How does a small protein grip a site that combines greasy side chains, the backbone of a β-strand and a scattering of charges? The backbone needs hydrogen-bond partners, the nonpolar surfaces need cover, and the charges need water or a counterpart. That is the problem posed by thialysine N-epsilon-acetyltransferase-like isoform X2 from Mytilus edulis, perhaps represented here by a single domain.

Target sequence: MYSVRSANSEDCEAIMTLVMELAVHVKCEHEVKIKADNMVGYLLYYFTYSPWVGKKAFMEDFYVKPEHRNKGIGTELLKSAVKVFLDTYCNSMEWAVRWWNKVAVDFYKQKGAINLTETEQFHILRLTEESMQNLLTK

The starting binder is an 81-residue minibinder: MRSSSSQIYIFIIFYDDDDDSYYLLLLSFPVKALDEFLKDFKKDDDDDDGDSPESIEKRKQRAEKFLATVSVEEETKLDFS

Predicted complex (target, then binder):
């Protein structure tokens, strides 16, 4: 019995726990400036490297709480990340978004993102941990 | 031995009720630290009985170990008009 939701839920829960722990840590350093419920949004990324194009960024997670949307916060997060990318010689940023999430897709296209699935005609494929284990058995 | 210093970065925006302002933080931490956090997280969850004092202290110790690896790269007050 395999549930992608269960495995992804466990990983998502760990990441959200991490984000909350970071918010609490910042509160401790800057004193009463942050409460856990005062986090408004976040953008998590890391750099990747390609022999063809060089340094790229991958945006793993990007979230703004619903009650804080339409105030420019998502745009501020994205601009802040792009400023760092340009300052550190990063040539592009890439991410994935669920195809059915039209609101997010429209937001990204409005900011100038291109849909690589449409323009480059790639599939994104995954071997799960189980599939990788099965591949190595004889 | 020279390790690959792959880093994970997170921008966080928060709202401070005391001055009605938004703040932007940039934090970073090593990929290895995240990997260790996730391994400890999954191990503890398998044994975690939820609300016991021992379970709460274990989660706190895991968080403190991870947070020691975090760097604050930037902190900025935002001006939304």
């Amino acid at each position: 019995m395999y549930s992608v939701r269960s495995a992804n839920s466990e990983d998502c829960e760990a990441i959200m726990t991490l984000v909350m722990e970071l918010a609490v840590h910042v509160k401790c350093e800057h004193e009463v400036k942050i409460k856990a419920d005062n986090m408004v949004g976040y953008l998590l990324y890391y750099f990747t490297y390609s022999p063809w194009v060089g340094k790229k960024a991958f945006m793993e997670d990007f979230y703004v709480k619903p009650e804080h949307r339409n105030k420019g916060i998502g745009t501020e997060l994205l601009k802040s990340a792009v400023k760092v990318f340009l300052d550190t010689y990063c040539n592009s940023m890439e991410w994935a978004v669920r195809w059915w999430n039209k609101v997010a897709v429209d937001f990204y296209k409005q900011k100038g993102a291109i849909n690589l699935t449409e323009t480059e005609q790639f599939h994104i494929l995954r071997l799960t941990e189980e599939s990788m284990q099965n591949l190595l058995t004889k | 031995m020279r390790s690959s210093s792959s880093q994970i970065y997170i921008f966080i925006i928060f709202y401070d009720d005391d001055d009605d302002s938004y703040y932007l933080l940039l934090l970073s931490f090593p990929v290895k630290a995240l990997d260790e956090f996730l391994k400890d997280f999954k191990k503890d969850d398998d044994d975690d009985d939820g609300d016991s004092p021992e379970s709460i202290e274990k989660r706190k110790q895991r968080a403190e170990k991870f947070l020691a690896t975090v760097s604050v790269e930037e902190e900025t007050k935002l001006d939304f008009s």

Its first strand pairs with target backbone from N38 to Y45, while its second strand and two helices lie against the target helix bearing L18 and L22. Each trial alters the best design so far, called the incumbent. Every structure and outcome here is a model's prediction, and none comes from experiment.

## Trial 1: the strands

Are Q7→M, L26→N, F29→N and E75→D a predicted gain or loss for binding?

Seemingly a large loss. Binder position 7 still only grazes the target, but the asparagines give up F29's contact with target L18 and L26's light touch on target Y45 and V84. The shorter D75 loses a hydrogen bond to target H30, and the binder shifts. Lost nonpolar cover may contribute, though no substitution is isolated. The starting design stays.

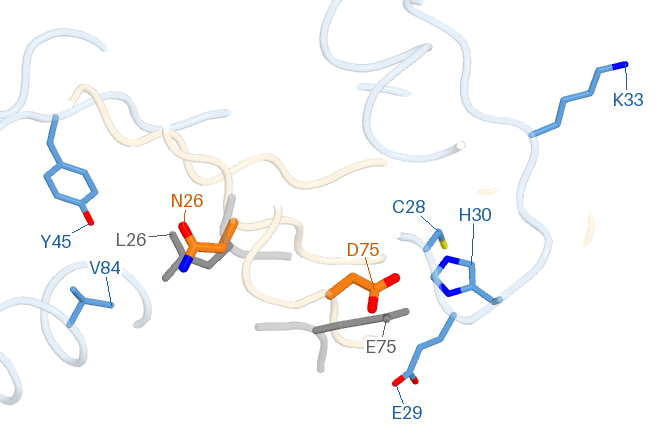
E75→D and L26→N near target C28, H30, Y45 and V84, with old side chains gray, new ones orange and target residues blue. The close-ups each come from a single predicted structure, whose polar contacts are dashed; the text goes by what most predictions agree on, which may be fewer bonds.

## Trial 2: positions 14 and 26

Compared with the incumbent, do F14→K and L26→H improve predicted binding?

Yes, it improves. Binder F14 rests against target I34, whereas K14 lies along target A23 and N38 and hydrogen-bonds to the A23 backbone. H26 turns leucine's faint contacts into a hydrogen bond with target Y45 and firmer contact with V84. Either could outweigh binder E75's lost bond to target H30. Both are carried forward.

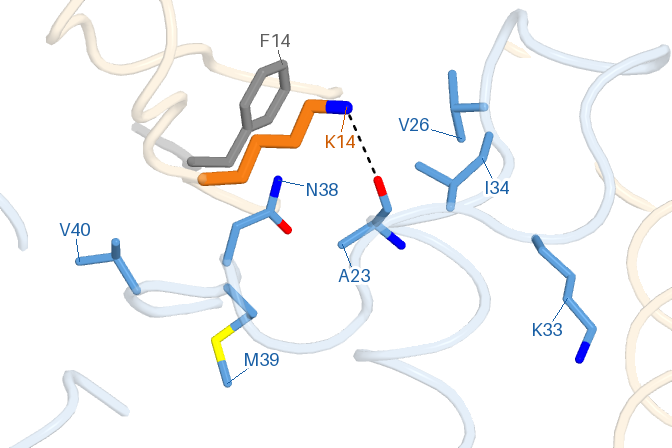
F14→K among target A23, I34, N38 and M39.

## Trial 3: positions 12 and 34

Do I12→D and L34→V weaken predicted binding?

Yes, they do. On the first strand, binder I12 brushes target V19, L22 and A23, and aspartate loses those contacts. In the first helix, the smaller V34 no longer reaches target L18, and the binder shifts. A carboxylate is plausibly costly in such nonpolar surroundings, but valine may share the blame. Neither is kept.

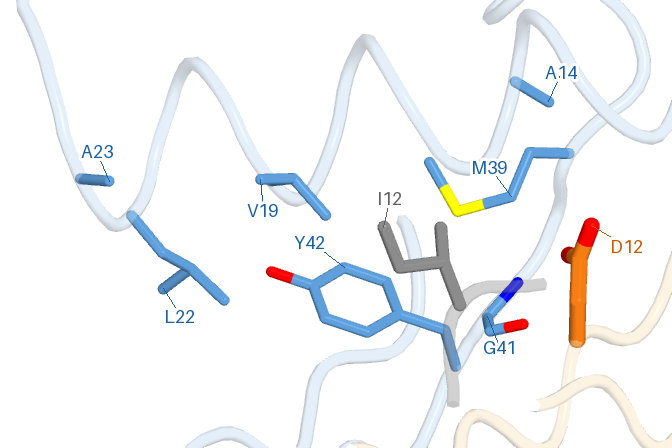
I12→D near target V19, L22, A23 and Y42.

## Trial 4: first strand and both helices

Do Y9→M, Y15→H, F41→H and R59→N amount to a predicted gain or loss?

Seemingly a heavy loss. The binder sits in a different orientation, without the backbone bonds from its positions 9 and 15 to target Y45 and N38. M9 meets target Y42 and L44 instead, and H15 meets V32. Binder H41 abandons target E13, A14 and T17, while N59 loses a faint contact with E21. The rearrangement obscures individual effects, and all are discarded.

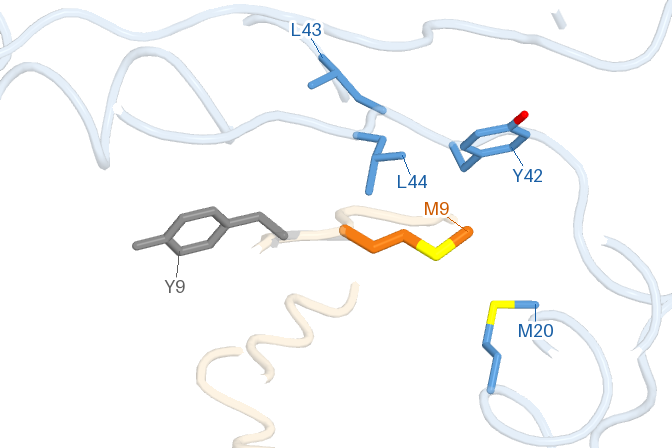
Y9→M near target Y42, L43 and L44, with the old binder laid onto the new pose.

## Trial 5: positions 14 and 41

Does the version with K14→V and F41→M improve on the incumbent's predicted binding?

No, the two are on a par. Binder V14 trades the hydrogen bond to target A23 for contact with I34 and M39. M41 only skims target A14, where phenylalanine also covers E13 and T17. Unless the changes offset each other, neither the lysine nor the ring seems essential. The incumbent stays.

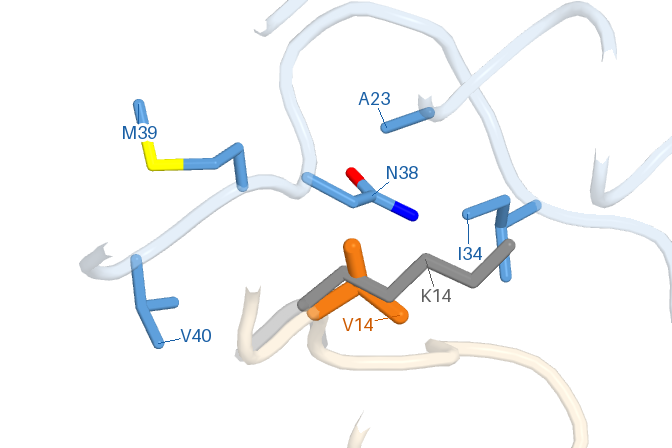
K14→V beside target A23, I34, N38 and M39.

## Trial 6: neighbors on the first strand

Do I13→F and K14→M weaken binding in the model?

No, it looks unaffected. Binder F13 keeps isoleucine's backbone bonds to target V40 and G41 and its contacts with I73, E76 and L77, although binder Y22 and L78 lose contacts nearby. M14 lies against target A23, N38 and M39 without lysine's hydrogen bond. Both positions appear to accept other nonpolar shapes, but neither substitution is adopted.

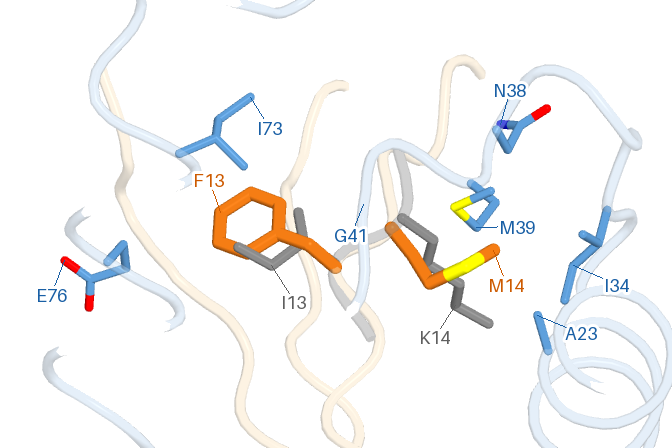
I13→F and K14→M near target A23, N38, M39, I73 and E76.

## Trial 7: second strand and tail

Are L24→H and F80→Q expected to be a gain or a loss?

Seemingly a loss. Binder L24 only grazes target L77 and S80, and histidine gains a hydrogen bond to S80. In the tail, however, Q80 gives up phenylalanine's contacts with target G72, I73 and E76, and the binder shifts. A polar side chain, content in water, may anchor the tail poorly. The pair is dropped.

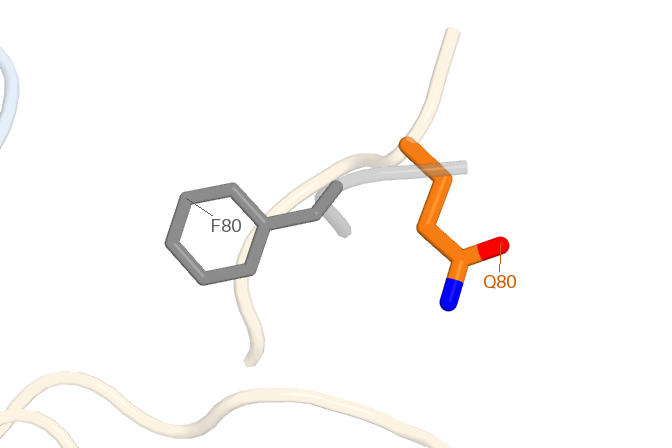
F80→Q, with the old binder laid onto the new pose and no target residue close enough to draw.

## Trial 8: positions 15 and 29

Against the incumbent, do Y15→N and F29→V improve computed binding?

No, it declines. Binder N15 preserves the backbone pairing with target N38, while V29 loses phenylalanine's slight contact with target L18 and L22. The binder shifts, and its I10 leaves target Y42. These modest changes do not clearly explain the result, and the incumbent stands.

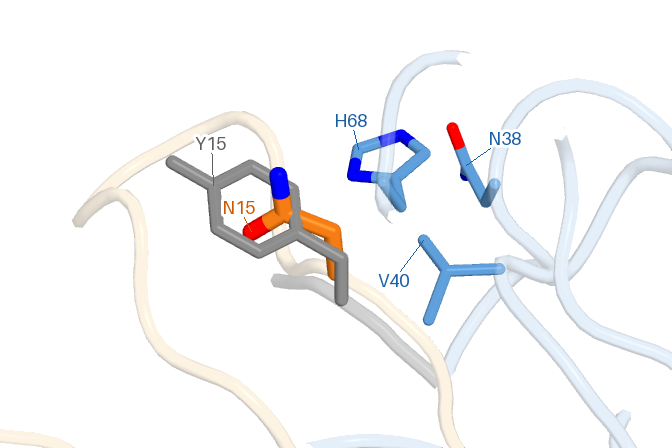
Y15→N near target N38, V40 and H68.

## Trial 9: strands and helices

Do Q7→M, F29→E, L38→F and A63→G weaken predicted binding?

Yes, severely. In the incumbent, binder Q7, F29 and L38 lightly touch target Y46, L18 and A14 respectively, and A63 meets target E21. The variant cannot be placed with confidence, so its contacts are unknown. A charge near target leucines or a helix-loosening glycine could be responsible, but that is conjecture. Nothing is retained.

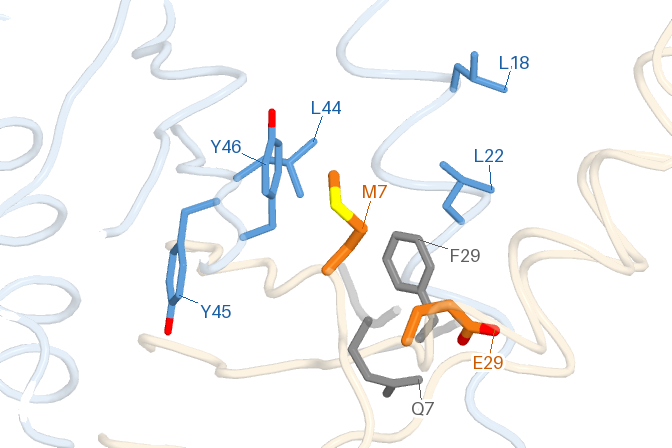
Q7→M and F29→E with target L18, L22, Y45 and Y46.

## Trial 10: helices and chain ends

Do I8→L, F37→Y, A63→F and F80→L bring a predicted gain or loss?

Seemingly a gain. In the second helix, binder A63 reaches only target E21, whereas F63 also covers L18, L22 and H25. In the first, Y37 keeps contact with target L18, adds A14 and hydrogen-bonds to E21 through its hydroxyl. Binder L8 moves from target L44 to Y46, and L80 retains only target E76. Elsewhere, binder K14 and D17 gain salt bridges to target E31 and K35.

Fuller cover of the target helix is an appealing explanation, though credit belongs to the set. All four enter the new incumbent.

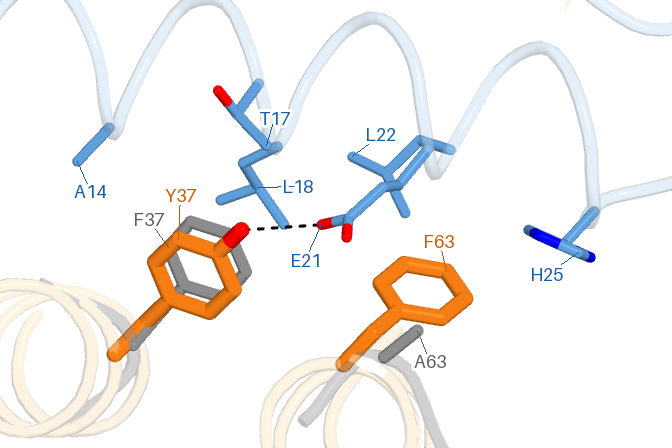
F37→Y and A63→F against target A14, L18, E21, L22 and H25.

## Trial 11: positions 14 and 25

Do K14→T and L25→T improve modelled binding over the new incumbent?

No, it is about level. Binder T14 still touches target A23 and N38 but loses lysine's hydrogen bonds and its salt bridge to E31. T25 keeps target V26 and loses C28. A new salt bridge between binder D16 and target K27 may compensate, and lysine again looks dispensable. The incumbent remains.

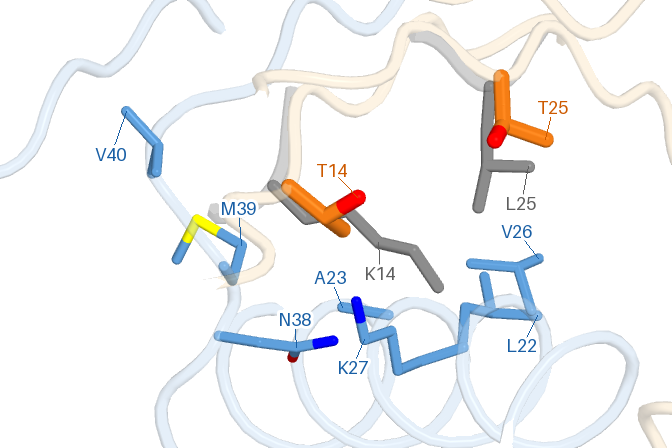
K14→T and L25→T near target A23, V26, K27 and N38.

## Trial 12: positions 23 and 80

Are Y23→W and L80→F predicted to weaken binding?

Yes, they are. Binder Y23 lies against the target loop at C28, H30 and E31. Tryptophan loses E31, and binder L25 loses target C28. F80 regains target G72 and I73, so extra tail contact does not rescue the variant. The bulkier indole may fit the loop poorly, though it is not tested alone. Both are rejected.

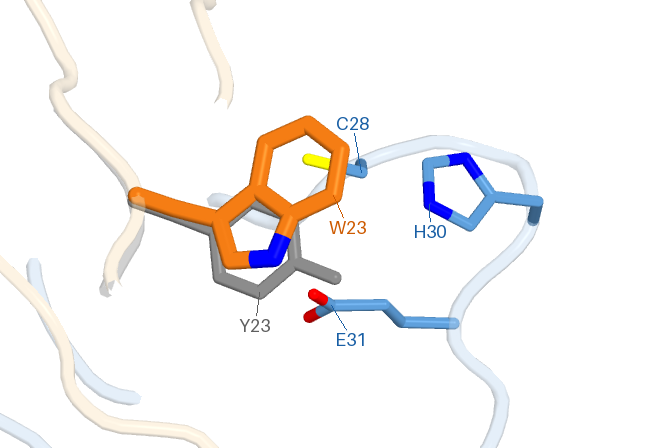
Y23→W beside target C28, H30 and E31.

## Trial 13: the second helix

Would R59→Y and F63→N be a gain or a loss for predicted binding?

Seemingly a loss. Binder N63 gives up the ring's contacts with target L18, E21, L22 and H25, meeting M16 instead. Y59 exchanges arginine's slight touch on target E21 for V32 and I34, and the binder shifts. This fits a role for a large nonpolar residue at 63, without proving one. The incumbent holds.

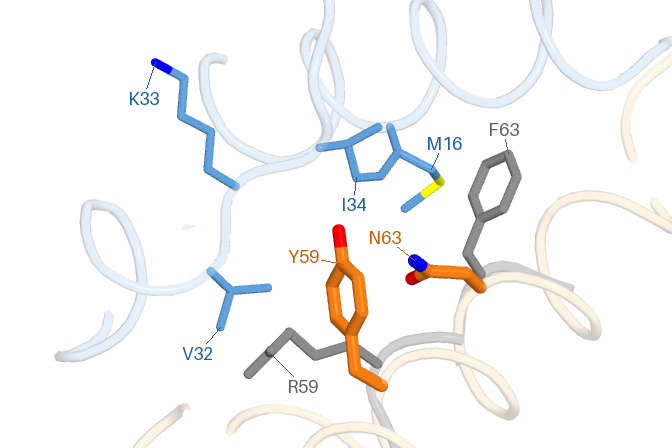
F63→N and R59→Y near target M16, V32 and I34, with the old binder laid onto the new pose.

## Trial 14: second strand and first helix

Relative to the incumbent, do Y22→F, L24→Q, L38→Q and D45→E improve predicted binding?

No, it is comparable. Binder F22 keeps target V40 and I73 but lacks the hydroxyl that bonds to H68, while Q24 gains a hydrogen bond to target S80. Q38 loosens contact with target D11, and E45 sits near the like charges of target E10 and now E13. Small gains and losses may cancel. None is carried forward.

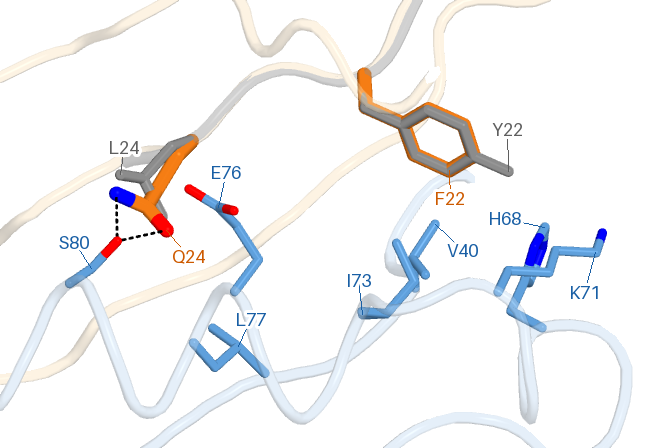
Y22→F and L24→Q near target V40, H68, I73 and S80.

## Trial 15: positions 22 and 67

Do Y22→F and L67→I weaken computed binding?

Yes, they do. Binder F22 again forfeits the bond to target H68. I67 meets target H25 in place of leucine's light contacts with L22 and V26, and binder K14 loses its links to target V26 and E31. Since Y22→F is tolerated in the previous combination, suspicion leans toward isoleucine, whose β-branch suits helices less well. Neither is kept.

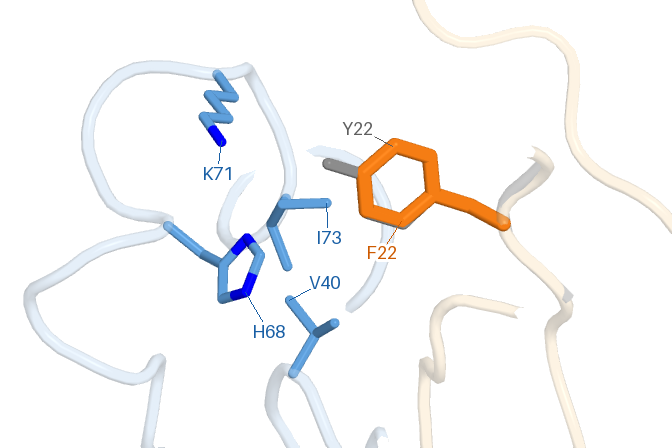
Y22→F near target V40, H68, K71 and I73.

## Trial 16: strands and first helix

Are I13→Q, K14→T, Y23→W and K42→Y a gain or a loss in the prediction?

Seemingly a large loss. Binder Q13 pairs with target N38 rather than V40 and G41, leaving the patch at I73 and L77. T14 loses its target contacts, W23 keeps only target H30, and Y42 replaces a salt bridge to target D11 with hydrogen bonds. Because phenylalanine is tolerated at 13, a polar residue disturbing the strand pairing is a plausible, unisolated cause. All are discarded.

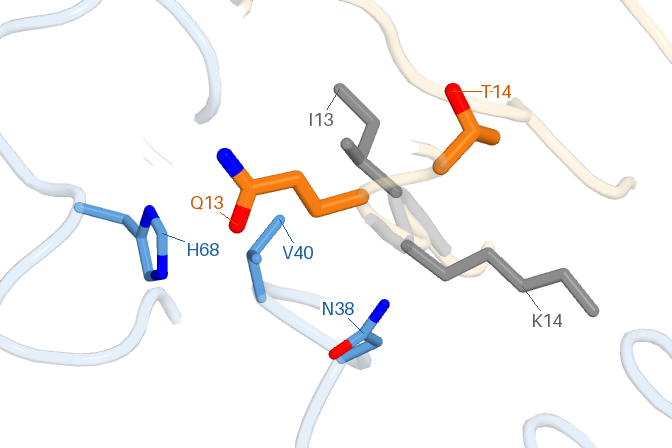
I13→Q and K14→T near target N38, V40 and H68, with the old binder laid onto the new pose.

## The resulting design

The best design comes from trial 10 and carries I8→L, F14→K, L26→H, F37→Y, A63→F and F80→L. Its interface is confidently modelled, and it is predicted to bind better than the start.

Final sequence: MRSSSSQLYIFIIKYDDDDDSYYLLHLSFPVKALDEYLKDFKKDDDDDDGDSPESIEKRKQRFEKFLATVSVEEETKLDLS

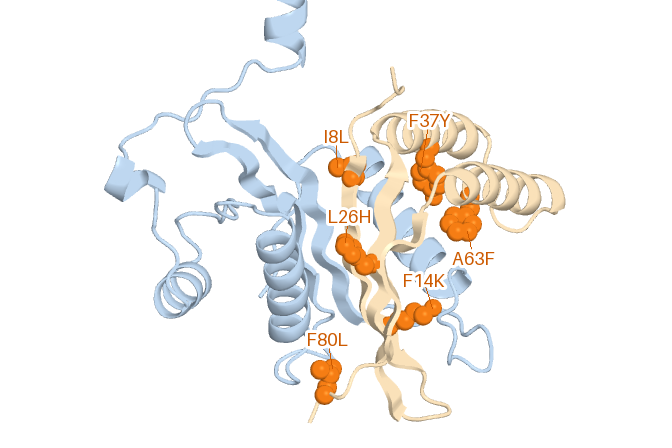
The whole final complex, with the target pale blue, the binder pale orange and side chains that differ from the start as orange spheres.

## What does this target want from a binder?

The predictions favor a strand whose positions 9, 11, 13 and 15 pair with target backbone from Y45 back to N38. They favor aromatics at binder 9 and 11, aliphatic residues at 10 and 12, and isoleucine or phenylalanine at 13, facing target I73 and L77. Position 14 accepts varied side chains.

Over target L18 and L22, the favored design places F63, F66 and Y37, whose hydroxyl reaches target E21. It also sets H26 against target Y45, Y23 against the loop around target H30, and a nonpolar residue at 80 near target E76.

Although substitutions are only tested in groups, the predictions argue against polar or charged residues at binder 12, 13, 63 and 80, against replacing F29 with smaller or polar residues, and against tryptophan at 23 or isoleucine at 67. An added hydrogen bond is no guarantee of better predicted binding, especially where nonpolar contact or strand pairing is lost.